Designing a minibinder against SecB

The starting design is a 70-residue minibinder that lays its third strand alongside a strand of its target, the preprotein translocase subunit SecB from Planococcaceae. All structures and outcomes here are computed predictions, with no experimental check.

Target sequence: MKDPVIKFKGYSIQQMIYQKVDSKEGSPSSKLNLSCGISEDMKFGKIIITVEFINSEVQILLTVEGLFDVKGVESKESIEEFLTVNGTAIVYPYVRSIMSMVSSLDSNNAIILPTINTTNFID

Starting design: MTAKEAYEELKEEYKDNPDFNAFIREYGGILYVIAKFKEDKGGWYWVHYIERSEPDESKELVEEVEEALN

The two are predicted to dock like this:
């Protein structure tokens, strides 16, 4: 087994929207989209995480992209698995940190996203 | 929206995608519905995951979702 198969190159915020809402609903909710991309030449990987959090006072939309170099791998399936599990595990903590930091700037609304188990994405 | 409703919506929305798959996971007492699909776009090969958690999570809802999957 080659380890590491992917090398993290950094992350960037692609979109951040913090918007006050006039909502009668008190129950908070969140949504998560994960996209794992492999370049055609199989030398590069991307992890894109989009989180939408909504409660009675605020709606936050956050998209973060993580970039990876792919090293010495045999197959697209192998790269996909490393990105989905290991890549997501690298990027998601930044998403959690950004969400916590942004929400805490508004004096009444510290929000902490839950942890995730990236192996949940493997069927 | 319940996890059952989320599952059925995702299944219907992506019914024509041959790489579509949807499944349920439990973590930390919360039920998650995860839809997976693949595409080639912009010169990249993509695998997408759409995760939805049960907003009013309860043990009874876990049983209802498992029933609906059968």

Binder residues G43, Y45, V47, Y49 and E51 form backbone hydrogen bonds with the target between L32 and E40, while binder W44 and W46 lie across the target's sheet. The binder's first two strands reach the target's C-terminal stretch, T115 to D123. Each step makes substitutions in the best binder so far, called the parent sequence.

Step 1. What does E51→Y do in the binder's third strand? Prediction: Affinity is lower. Tyrosine keeps glutamate's backbone hydrogen bond and packing with target L32, but binder N21 loses its bond to target D123, and binder F23 leaves target F121 and D123. These losses elsewhere may explain the cost.

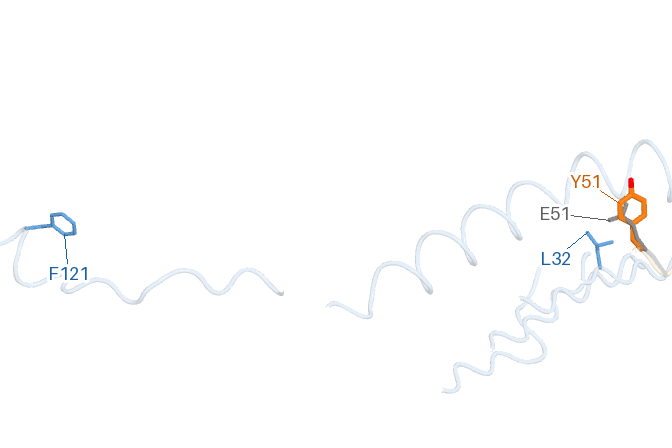
E51→Y, with the old side chain in gray, the new one in orange, and target L32 and F121 in blue. Dashes in these pictures mark polar contacts in a single prediction; a bond that most other predictions lack is treated as absent in the text.

Step 2. What about S53→R, farther along that strand? Prediction: Affinity is about the same, so the parent sequence stays. Serine only grazes target S30, whereas the longer arginine rests against target P114, apparently to little benefit.

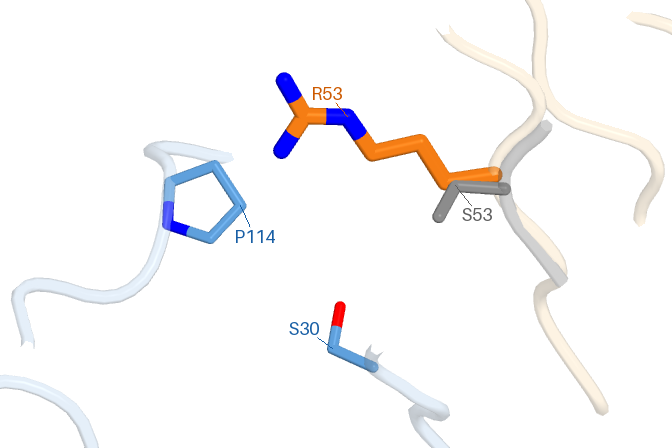
S53→R with target S30 and P114.

Step 3. What happens with E51→Y/R52→W/S53→R together? Prediction: The effect is positive, and this becomes the parent sequence. Y51 keeps the contacts with target L32, W52 replaces arginine against target K31, and R53 hydrogen-bonds to the backbones of target P28 and S30. The first-strand contacts lost in step 1 are lost again. Removing a positive charge beside a lysine and extending the strand pairing may outweigh that, though the gain belongs to the combination.

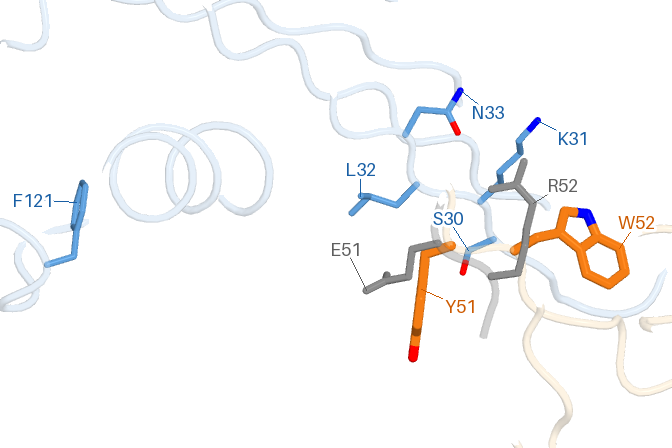
E51→Y/R52→W with target S30 to N33 and F121.

Step 4. How does H48→T/I50→Q/P55→S fare? Prediction: Affinity is much lower. T48 retains histidine's hydrogen bond to target S35, Q50 contacts target N33 instead of K31, and S55, in the following loop, trades proline's contact with target S29 for a backbone bond to target P28. Binder Y45 leaves target E40, but binder Y49 gains contact with target F121, so the contacts do not readily explain so large a drop.

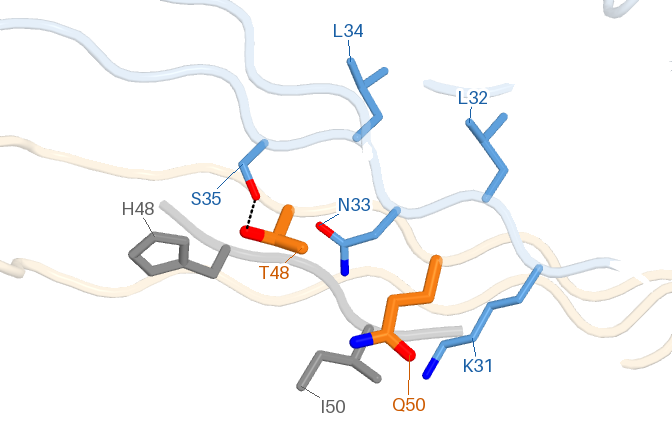
H48→T/I50→Q with target K31 to S35.

Step 5. What follows from W44→T/R53→N/P55→W? Prediction: The effect is strongly negative, and the binder can no longer be placed reliably. In the parent sequence, W44 covers target G37 to S39 and F44 to K46, R53 bonds to target P28 and S30, and P55 touches target S29. Threonine is probably too small to replace tryptophan's broad ring, but any of the substitutions could contribute.

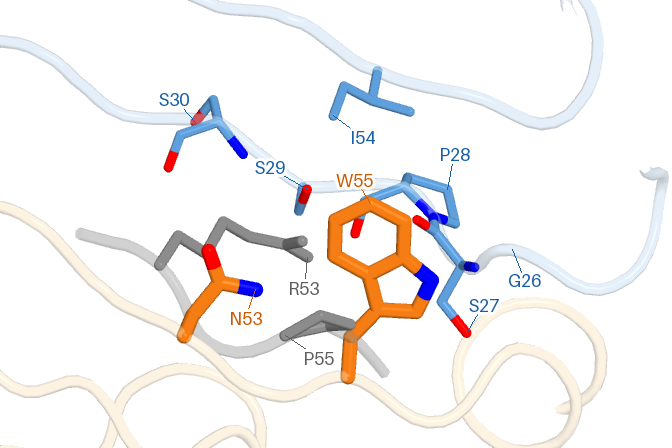
R53→N/P55→W laid onto the earlier design's pose, with target G26 to S30 and I54.

Step 6. How does the binder respond to R53→D/P55→A/E60→Q? Prediction: Much lower affinity results. D53 lacks arginine's bonds to target P28 and S30, A55 only brushes target S29 where proline packed, and binder position 60 has no lasting contact before or after. The binder also shifts, suggesting that the end of its paired strand has loosened.

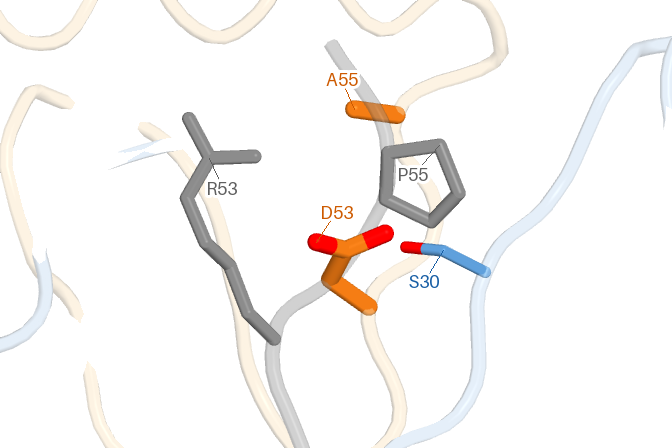
R53→D/P55→A with target S30, the old binder laid onto the new pose.

Step 7. What does E60→S do in the loop before the binder's second helix? Prediction: Affinity is higher, and the substitution joins the parent sequence. Neither side chain holds a steady contact with the target, but binder L61 now packs against target I60 and S103, and binder V62 against target S104. The benefit seems indirect: serine often caps the start of a helix, and may help this one settle onto the target.

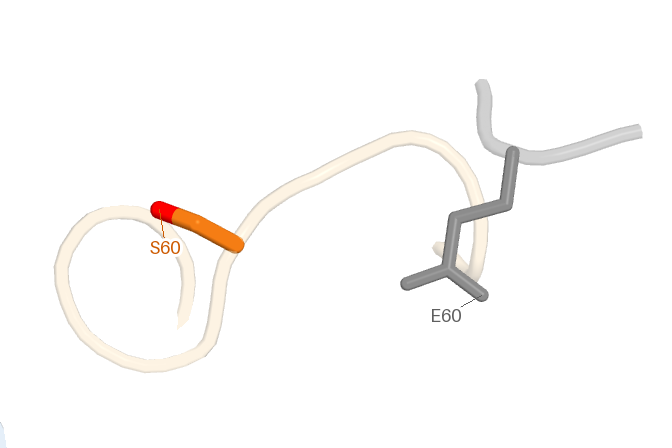
E60→S, the old binder laid onto the new pose, with no target residue near enough to draw.

Step 8. Back on the third strand, what comes of W52→T? Prediction: A large negative effect follows. Tryptophan only skims target S29 to K31, and threonine packs against K31, yet the pose shifts and binder L61 and V62 lose their new contacts. The large ring may matter more for positioning the binder than for direct contact.

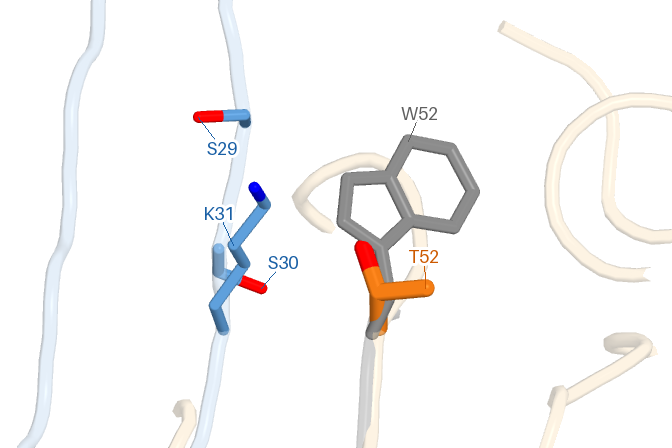
W52→T with target S29, S30 and K31.

Step 9. What is the effect of D19→N/Y45→S/H48→N? Prediction: It is strongly negative. Binder loop position 19 stays out of steady contact, and N48 keeps the bond to target S35. S45 still pairs with target I38, but exchanges tyrosine's packing against target E40 and K76 for a hydrogen bond to K76. The binder moves and its R53 unpairs from target S30, possibly because that aromatic support is gone.

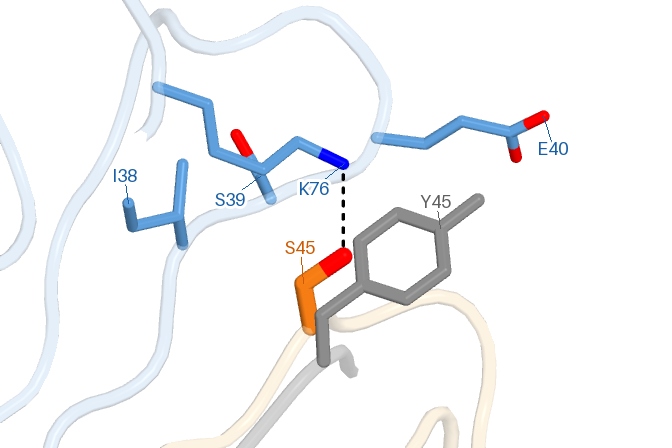
Y45→S with target I38, S39, E40 and K76.

Step 10. And H48→N alone? Prediction: Affinity is essentially unchanged, and the parent sequence keeps histidine. Both polar residues hydrogen-bond to target S35. This suggests that the drop in step 9 involves the other substitutions, more plausibly Y45→S at the interface.

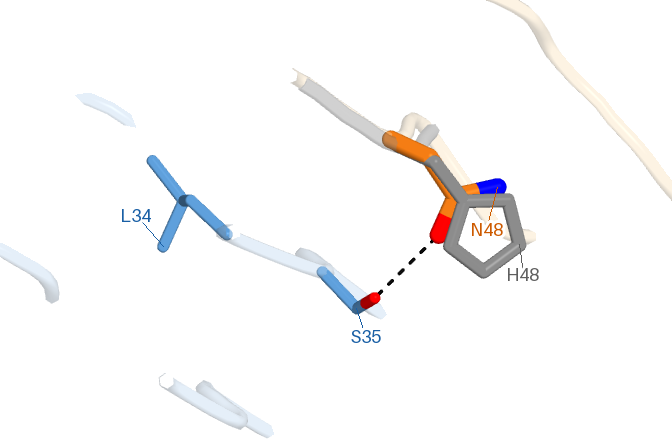
H48→N with target L34 and S35.

Step 11. What does W52→R, a return to the starting residue, do? Prediction: Affinity is lower. Where tryptophan made light contact, arginine presses a positive charge close to target K31, and binder I50 loses its packing on that lysine. Repulsion is plausible, but uncharged threonine fared worse still, so tryptophan's shape probably counts too.

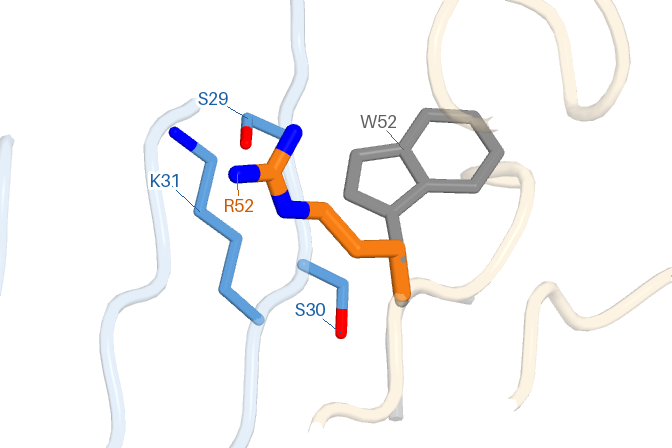
W52→R with target S29, S30 and K31.

Step 12. How does L69→K fare near the end of the second helix? Prediction: The effect is negative. Leucine nestles among target F53, Y92, R96 and M99, with a backbone hydrogen bond to Y92. Lysine holds none of these, and binder L61 also leaves target I60 and S103. This largely hydrophobic site seems ill suited to a charge.

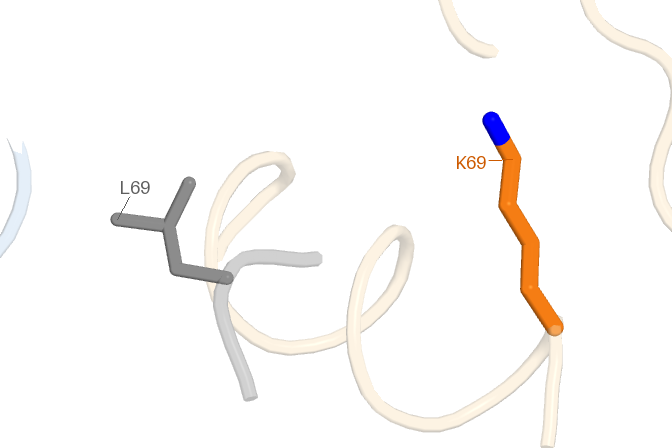
L69→K, the old binder laid onto the new pose, with no target residue near enough to draw.

Step 13. What about the opposite charge, L69→D? Prediction: Affinity is again lower than the parent sequence's. Aspartate gives up leucine's contacts, binder V62 leaves target S104, and binder V65 leaves target F53 and S103. Since either charge is costly, the likely cause is the loss of nonpolar packing.

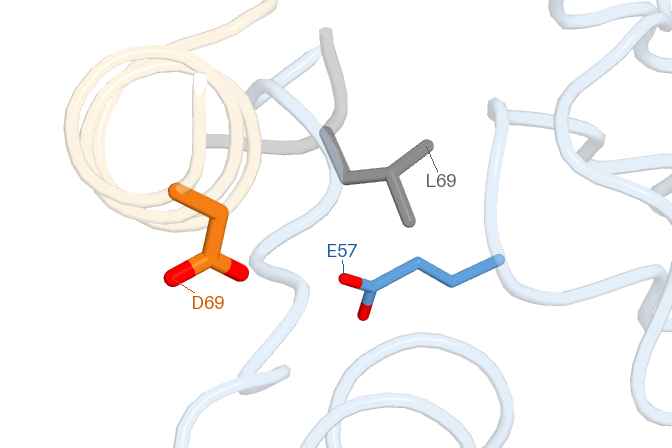
L69→D with target E57, the old binder laid onto the new pose.

Step 14. What happens with R53→H in the third strand? Prediction: The substitution has a negative effect. Histidine preserves the backbone pairing with target S30 and adds packing there, but binder V62 loses target N109, and binder A68 and L69 lose target F53. A snug local fit may come at the helix's expense.

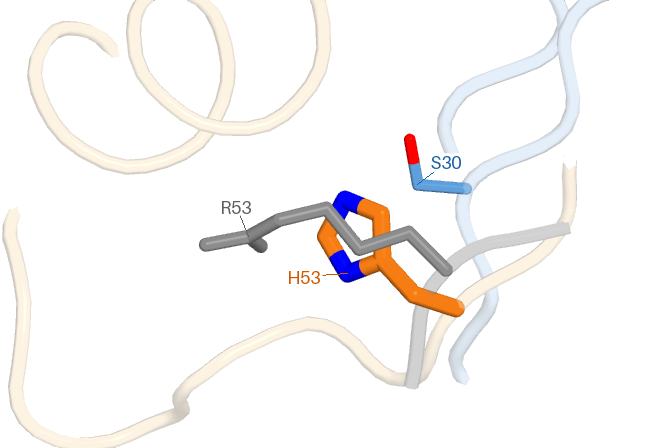
R53→H with target S30.

Step 15. Where does R25→G/H48→N/E64→K lead? Prediction: Affinity comes out lower. Binder position 25 has no steady contact with either residue in place, N48 keeps the bond to target S35, and K64 loses glutamate's faint touch on target F53. Binder V62 and V65 also shed contacts. As H48→N was neutral alone, a flexible glycine in the first strand or the charge reversal in the helix is the likelier cause.

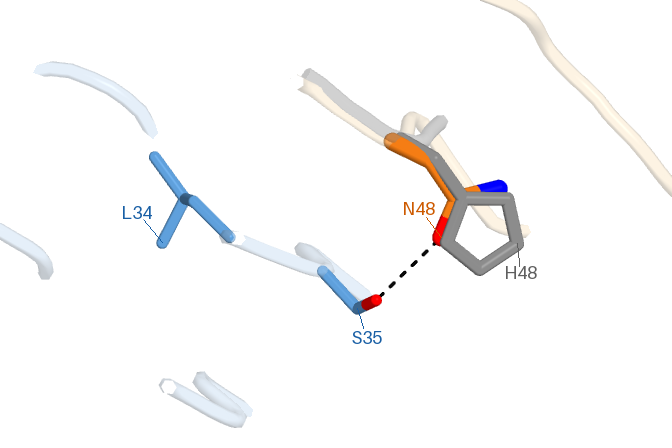
H48→N with target L34 and S35.

Step 16. What does V65→R do in the middle of the second helix? Prediction: Its effect is negative. Valine fits against target F53, M99 and S103, while arginine merely grazes target A110. Binder E66 also loses its hydrogen bond to target S100. A long, charged side chain probably cannot occupy this compact, mostly nonpolar spot.

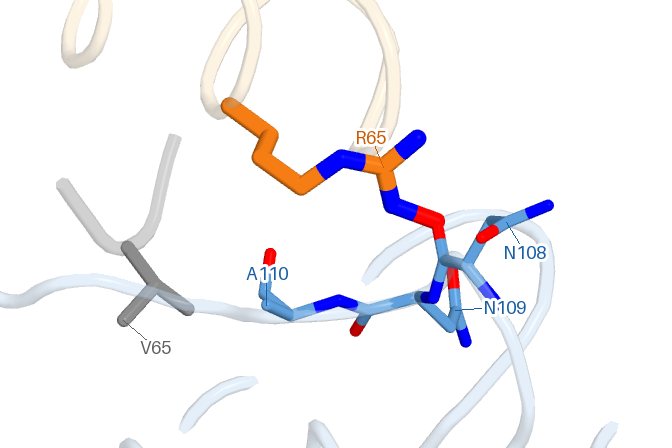
V65→R with target N108, N109 and A110, the old binder laid onto the new pose.

Step 17. How does I50→M/W52→L/R53→L compare? Prediction: Affinity is far lower. M50 loses isoleucine's packing on target K31, which L52 now contacts, and L53 keeps the backbone bond to target S30. The pose shifts and binder L61 leaves target I60 and S103. This resembles step 8, so losing tryptophan may contribute, although it is not isolated here.

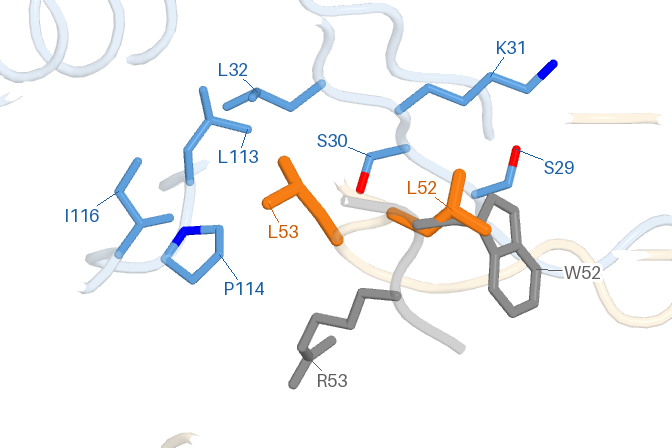
W52→L/R53→L with target S29 to L32, L113, P114 and I116.

Step 18. What results from I50→G/Y51→N/R53→Q? Prediction: The effect is large and negative. G50 has no side chain to lay against target K31, N51 keeps the backbone bond to target L32 but not the packing, and Q53 no longer pairs with target S30. Glycine and asparagine are also poor strand formers, which may add to the loss.

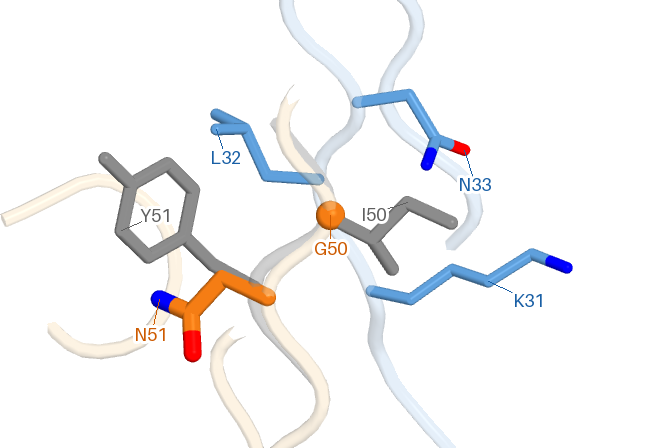
I50→G/Y51→N with target K31, L32 and N33.

The best design is the parent sequence from step 7, carrying E51→Y/R52→W/S53→R/E60→S. Its predicted affinity is much higher than the starting design's, and its interface is modelled with confidence.

Final design: MTAKEAYEELKEEYKDNPDFNAFIREYGGILYVIAKFKEDKGGWYWVHYIYWREPDESKSLVEEVEEALN

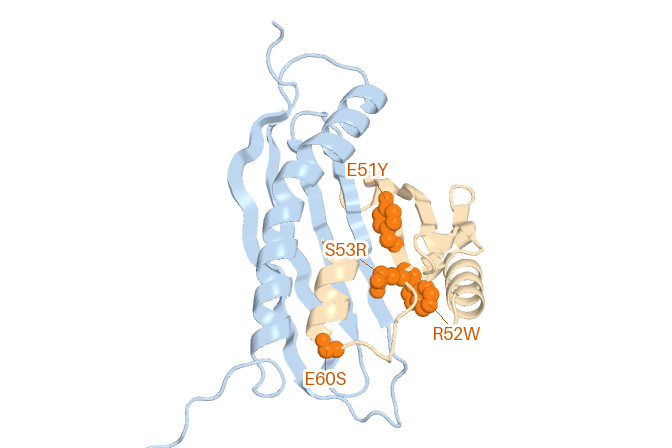
The final complex, with the target in pale blue, the binder in pale orange, and side chains that differ from the start as orange spheres.

Against this target, the predictions favor a binder with a paired strand and a packed helix. The strand bonds through its backbone along target S30 to E40, with aromatic side chains at binder positions 44, 45, 46 and 49, although none of these was varied alone. Histidine or asparagine serves at binder position 48. Next to binder I50, the combination of Y51, W52 and R53 is favored, and replacing W52 or R53 singly lowers predicted affinity.

On the helix, the predictions favor nonpolar side chains at binder positions 61, 62, 65 and 69, facing the target surface around F53, I60, Y92, M99 and S103, with the most direct evidence for V65 and L69. Serine is preferred to glutamate at binder position 60. The predictions argue against charges at 65 or 69, arginine or threonine at 52, and combined substitutions that strip packing or backbone pairing from the strand.